The binder covers a patch of short helices and connecting loops on a tyrosine specific protein phosphatases domain-containing protein from Pseudoalteromonas. The surface mixes greasy side chains with small polar groups and a few charges, and our 81-residue minibinder lays its second helix across it.

Target sequence: MTTHPFDKLQTESGYTFFLTPCPGTKGVALFSSLKQLKEANVAGVITLMSDEELIQSGVTGLEAGCASVELFWWQFPISDDGIPTEVFKRRWHKHLQHILHVITQGKTVAVHSKGGSGRTCLMIGLLLLALGHTKAQSRQLVSRVWPNALNNPHQSQFFECF

Starting binder: SDYITFRQLDEAIEGSPLPEVVRRPAKSRRERQKRISNLEFLIEQAEFEAAEAAGGDSEAARRALRRREVALEALRRVREQ

Every structure here, and every verdict on binding, comes from computation rather than measurement. Mutations are always in the binder, and each round builds on the current lead, at first the starting design.

## Round 1: Position 3

What does Tyr3Phe do? Prediction: binding is weaker.

This binder loop residue still rests on target Ala64 and Ala67 without its hydroxyl, and adds target Glu63. Elsewhere, binder Ser37 moves its hydrogen bond from the target's Gly61 backbone to Thr60, and binder Phe41 loses target Val69. These shifts offer no clear cause.

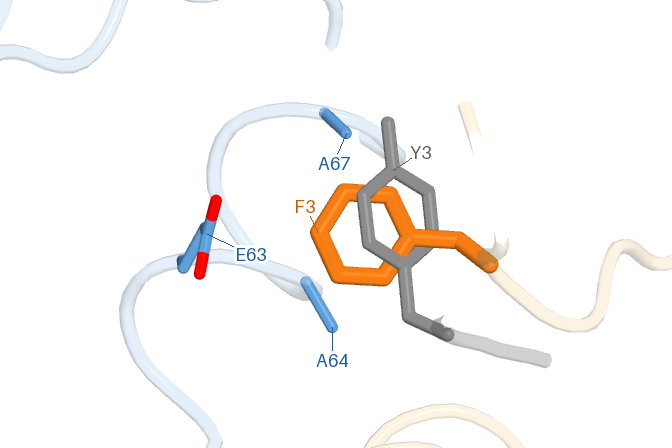
Tyr3Phe beside target Glu63, Ala64 and Ala67, with the old side chain gray, the new one orange and the target blue. In every panel, a dashed line is a polar contact in that particular model; the text follows the consensus of the predictions, so the two can differ.

## Round 2: Positions 33, 45 and 48

How does Gln33His + Gln45Glu + Phe48Met fare? Prediction: much weaker binding, with no reliable placement on the target.

In the lead, binder Gln33 makes a backbone hydrogen bond to target Thr60, while binder Gln45 and Phe48 both lean on target Phe31. Any of these could be the sensitive spot.

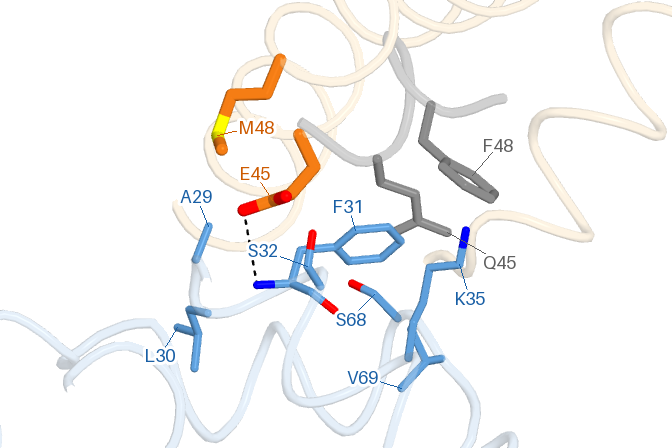
Gln45Glu and Phe48Met near target Phe31, Lys35 and Ser68.

## Round 3: Positions 6, 41 and 42

What about Phe6Trp + Phe41Tyr + Leu42Ile? Prediction: binding weakens sharply, and the docking becomes uncertain.

Binder Phe6 and Leu42 have little to do with the target, but Phe41 nestles among target Leu30, Phe31, Leu34, Gly65, Ser68 and Val69. A hydroxyl may be unwelcome in that largely greasy hollow, though it is not tested alone.

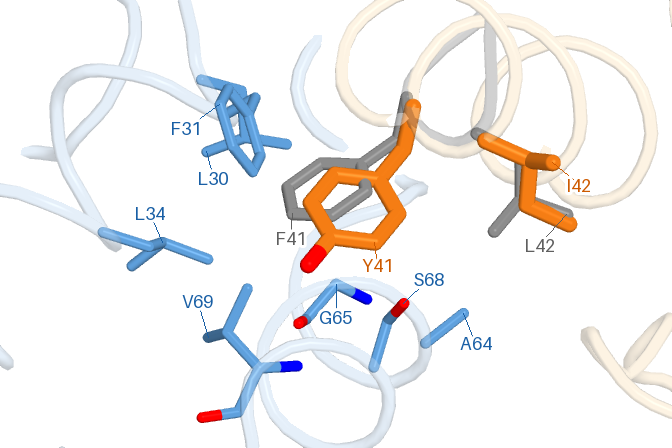
Phe41Tyr and Leu42Ile, laid onto the earlier pose, near target Leu30, Phe31 and Ser68.

## Round 4: Positions 34, 37 and 41

Where does Lys34Ser + Ser37Gln + Phe41Ile take us? Prediction: to far weaker binding and no dependable complex.

Binder Lys34 and Ser37 lie against target Thr60, with Ser37 bonding to the target's Gly61 backbone. Glutamine may crowd that loop, and isoleucine may fill the hollow less well than a ring.

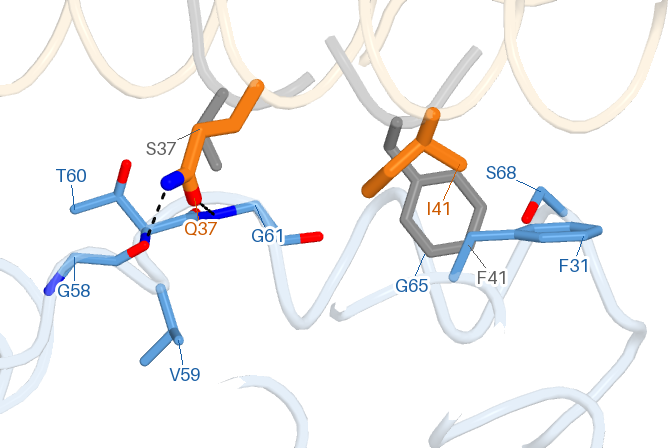
Phe41Ile and Ser37Gln near target Phe31, Thr60 and Gly61.

## Round 5: Position 45

What happens with Gln45Thr? Prediction: a large loss of binding, leaving no trustworthy pose.

Binder Gln45 lies along target Phe31 and hydrogen bonds to target Ser68. Threonine is polar too, but probably too short to do both jobs.

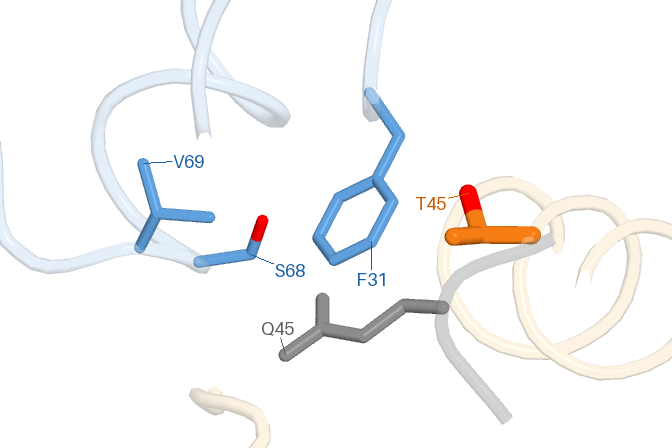
Gln45Thr beside target Phe31, Ser68 and Val69.

## Round 6: Positions 3, 42 and 48

How about Tyr3Met + Leu42Phe + Phe48Ile? Prediction: binding is much weaker, and the binder finds no convincing position.

Two contacting rings go at once: binder Tyr3 from target Ala64 and Ala67, and binder Phe48 from target Phe31 and Lys35. Position 42 also gains bulk, so the cause stays open.

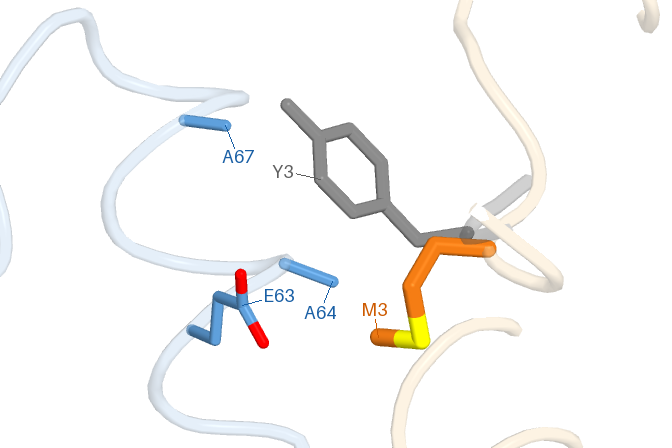
Tyr3Met, laid onto the earlier pose, beside target Glu63, Ala64 and Ala67.

## Round 7: Position 44

What is the effect of Glu44Lys? Prediction: far weaker binding, without a credible docked structure.

Binder Glu44 touches target Phe31 and hydrogen bonds to target Ser32 at the start of a helix. Exposed backbone NH groups at such sites suit a carboxylate, and lysine cannot accept their hydrogen bonds, which likely explains the loss.

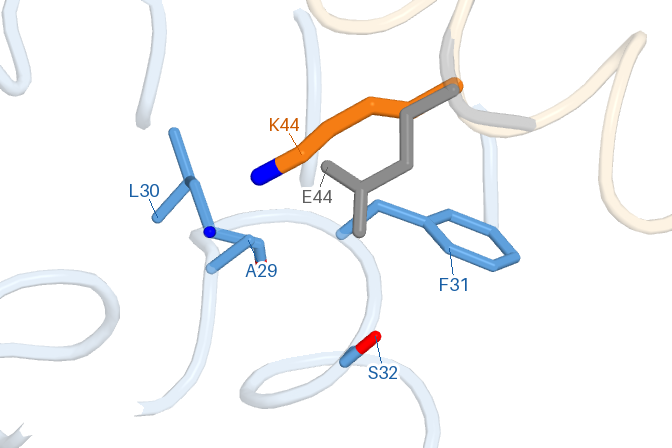
Glu44Lys, laid onto the earlier pose, near target Ala29, Leu30, Phe31 and Ser32.

## Round 8: Position 30

What comes of Arg30Tyr? Prediction: binding is stronger, and this becomes the current lead.

The binder's arginine touches target Ile55 and forms a salt bridge with target Glu52. Tyrosine gives up the bridge but spreads over target Asp51, Ile55 and Thr60. Broad packing seems worth more here than the charge pair.

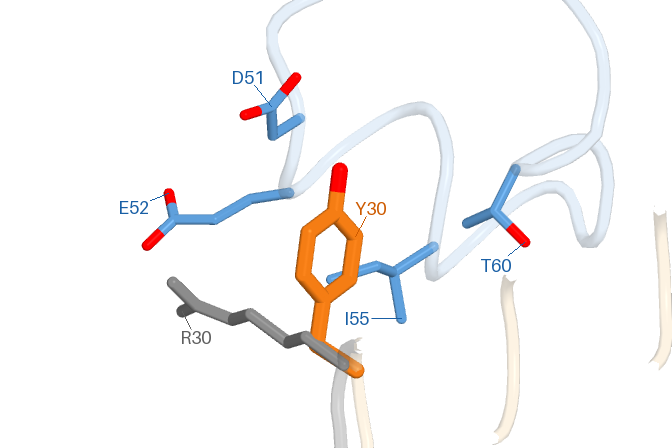
Arg30Tyr among target Asp51, Glu52, Ile55 and Thr60.

## Round 9: Positions 3, 45 and 48

How does Tyr3Phe + Gln45Arg + Phe48Leu compare? Prediction: it binds much more weakly.

Binder Arg45 hydrogen bonds to both the side chain and backbone of target Ser68. However, binder Leu48 loses target Lys35, Phe3 loses target Glu63, and Gln33 lets go of target Ile55. Those losses hardly explain so large a drop.

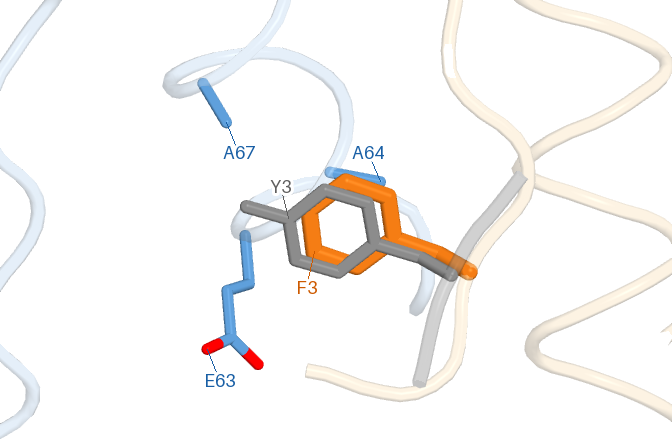
Tyr3Phe next to target Glu63, Ala64 and Ala67.

## Round 10: Positions 38, 45 and 48

And Asn38Thr + Gln45Arg + Phe48Leu? Prediction: stronger binding, so all three mutations carry forward.

Binder Arg45 and Leu48 behave as in round 9, and Thr38 touches target Ala64 just as asparagine does. Binder Lys34 gains a salt bridge with target Glu63, although binder Asp2 now sits near that same negative charge. The contrast with round 9 points to keeping Tyr3, adding Thr38, or both.

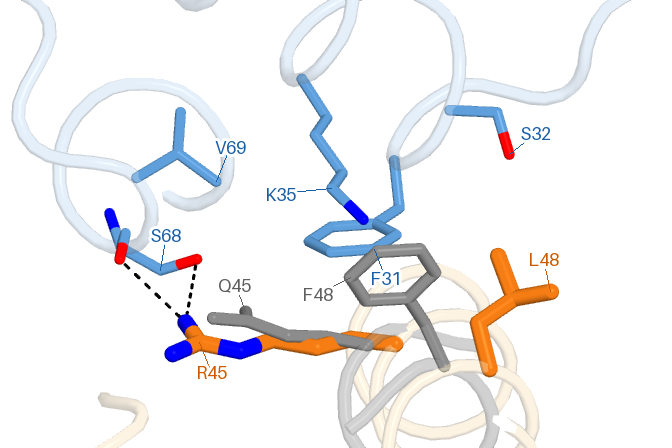
Gln45Arg and Phe48Leu near target Phe31, Lys35 and Ser68.

## Round 11: Positions 30, 38 and 80

What does Tyr30Ala + Thr38Val + Glu80Ala bring? Prediction: binding weakens.

Binder Ala30 only grazes target Ile55 and loses target Asp51 and Thr60. Binder Val38 keeps target Ala64, and position 80 has no lasting contact either way, making the missing ring the likeliest cause.

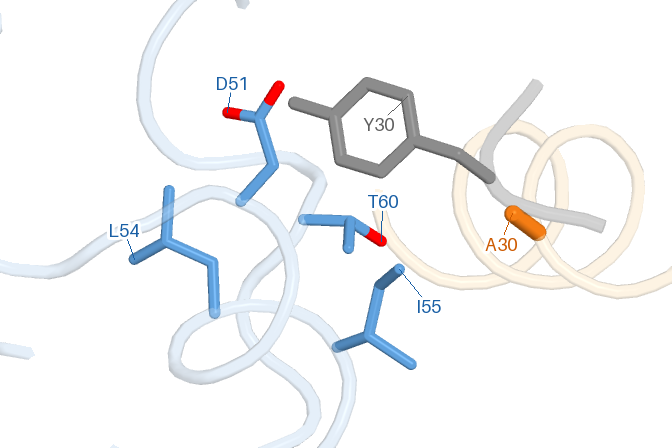
Tyr30Ala facing target Asp51, Ile55 and Thr60.

## Round 12: Positions 30, 42 and 45

How does Tyr30Arg + Leu42Asn + Arg45Phe turn out? Prediction: binding drops steeply, and no reliable pose emerges.

This undoes round 8, while a phenylalanine side chain cannot replace binder Arg45's hydrogen bonds to target Ser68. Binder Leu42 has no steady target contact, but asparagine could unsettle its helix.

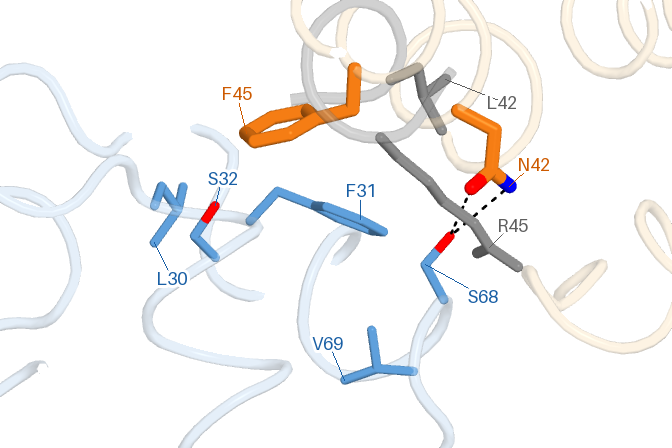
Arg45Phe and Leu42Asn near target Phe31, Ser68 and Val69.

## Round 13: Position 30

What follows from Tyr30His? Prediction: weaker binding than the current lead's.

The binder's histidine keeps target Asp51 and Ile55 but no longer reaches target Thr60. That suggests the ring's reach matters.

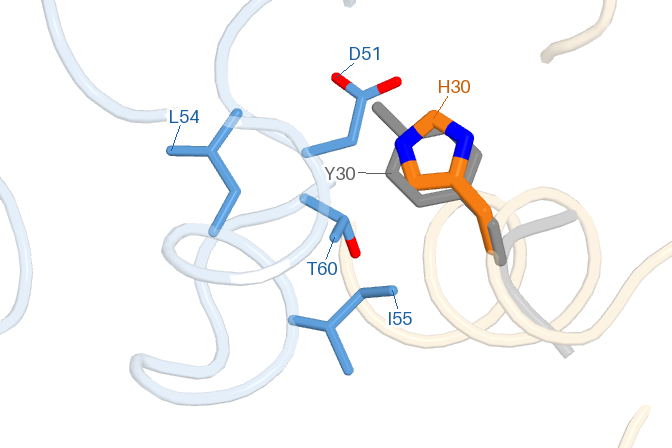
Tyr30His beside target Asp51, Ile55 and Thr60.

## Round 14: Positions 29, 41 and 45

What about Arg29Gln + Phe41Met + Arg45Ile? Prediction: the design binds far more weakly.

Binder Gln29 settles against target Ile55, and Met41 stays in the hollow, trading target Ser68 for Gly61. Binder Ile45 keeps target Phe31 but loses the hydrogen bonds to Ser68. Losing hold of that serine may contribute.

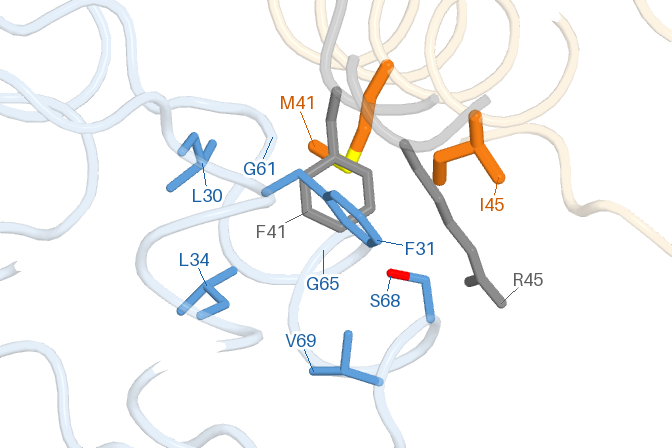
Phe41Met and Arg45Ile near target Leu30, Phe31, Gly65 and Ser68.

## Round 15: Positions 34, 44 and 52

How does Lys34Glu + Glu44Asp + Glu52Tyr perform? Prediction: binding is greatly weakened.

Binder Glu34 faces target Glu63 with a like charge, replacing a salt bridge. The shorter Asp44 loses glutamate's hydrogen bonds to target Ser32 and the backbone from Leu30 to Ser32. Binder Tyr52 gives up a salt bridge with target Lys35. Each could be costly.

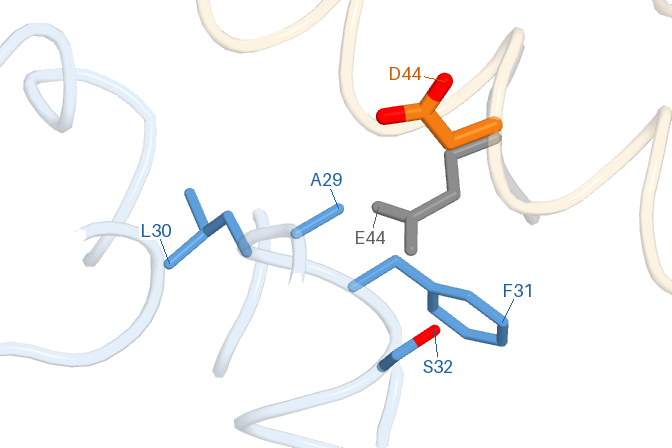
Glu44Asp facing target Ala29, Leu30, Phe31 and Ser32.

## Round 16: Positions 3, 29 and 48

What happens with Tyr3Trp + Arg29Tyr + Leu48Tyr? Prediction: binding strengthens, and the trio joins the current lead.

Binder Trp3 keeps target Glu63 and Ala64, while Tyr29 rests on target Ile55, which arginine only brushes. Binder Tyr48 covers target Phe31 and Lys35 and hydrogen bonds to the lysine. The added coverage plausibly helps, but no single mutation can claim the gain.

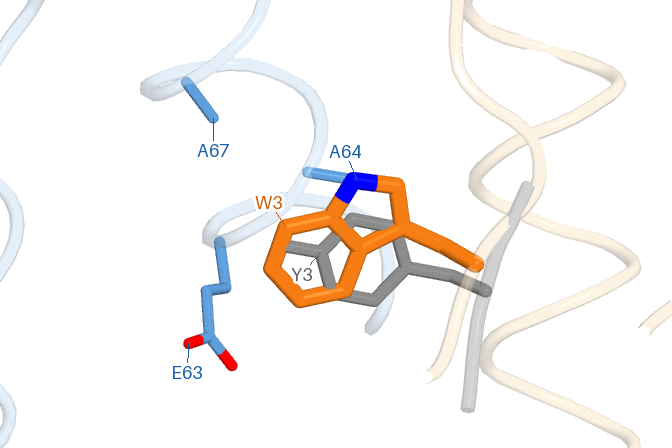
Tyr3Trp beside target Glu63, Ala64 and Ala67.

## Round 17: Positions 29, 34 and 37

What does Tyr29Met + Lys34Val + Ser37Pro do? Prediction: much weaker binding, with the placement left in doubt.

The binder loses a ring on target Ile55, the salt bridge to target Glu63, and the serine that bonds to the backbone of target Gly58, Thr60 and Gly61. Proline may also kink the binding helix.

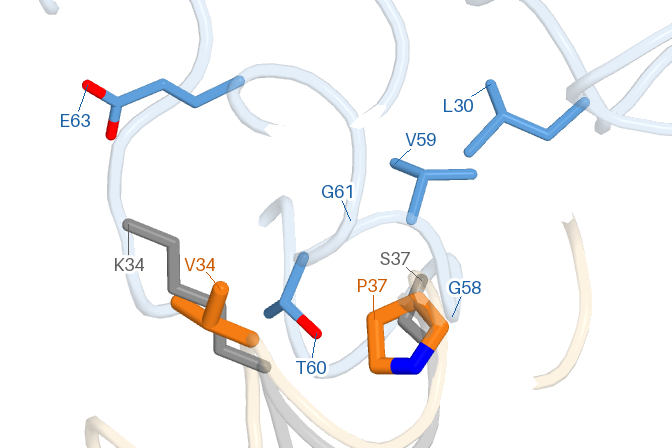
Ser37Pro and Lys34Val, laid onto the earlier pose, near target Gly58, Thr60, Gly61 and Glu63.

## What this target wants

The best design comes from round 16 and carries Tyr3Trp + Arg29Tyr + Arg30Tyr + Asn38Thr + Gln45Arg + Phe48Tyr. Its modelled interface is confident, and its predicted binding is far stronger than the starting design's.

Final binder: SDWITFRQLDEAIEGSPLPEVVRRPAKSYYERQKRISTLEFLIERAEYEAAEAAGGDSEAARRALRRREVALEALRRVREQ

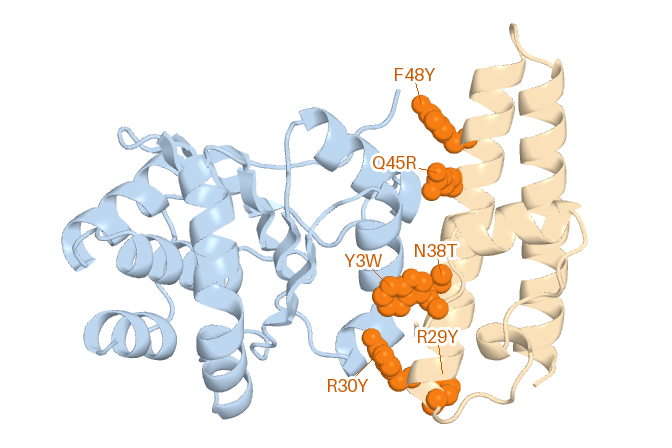
The final complex, with the target pale blue, the binder pale orange and the side chains that differ from the start as orange spheres.

The predictions favor a helix that surrounds target Phe31. Binder Phe41 fills the neighboring hollow, Glu44 reaches the backbone around target Ser32, and a long hydrogen bond donor at 45, here arginine, reaches target Ser68. Further along, they favor Tyr30 across target Ile55 and Thr60, a small polar Ser37 against the target's loop, and a positive Lys34 opposite target Glu63. Aromatics at binder positions 3, 29 and 48 and threonine at 38 belong to favored combinations, though none is tested alone.

Single mutations argue against lysine at 44, threonine at 45, histidine at 30 and phenylalanine at 3. Combined mutations add more tentative warnings against replacing Phe41 or Ser37, shortening Glu44, and putting an acid opposite target Glu63.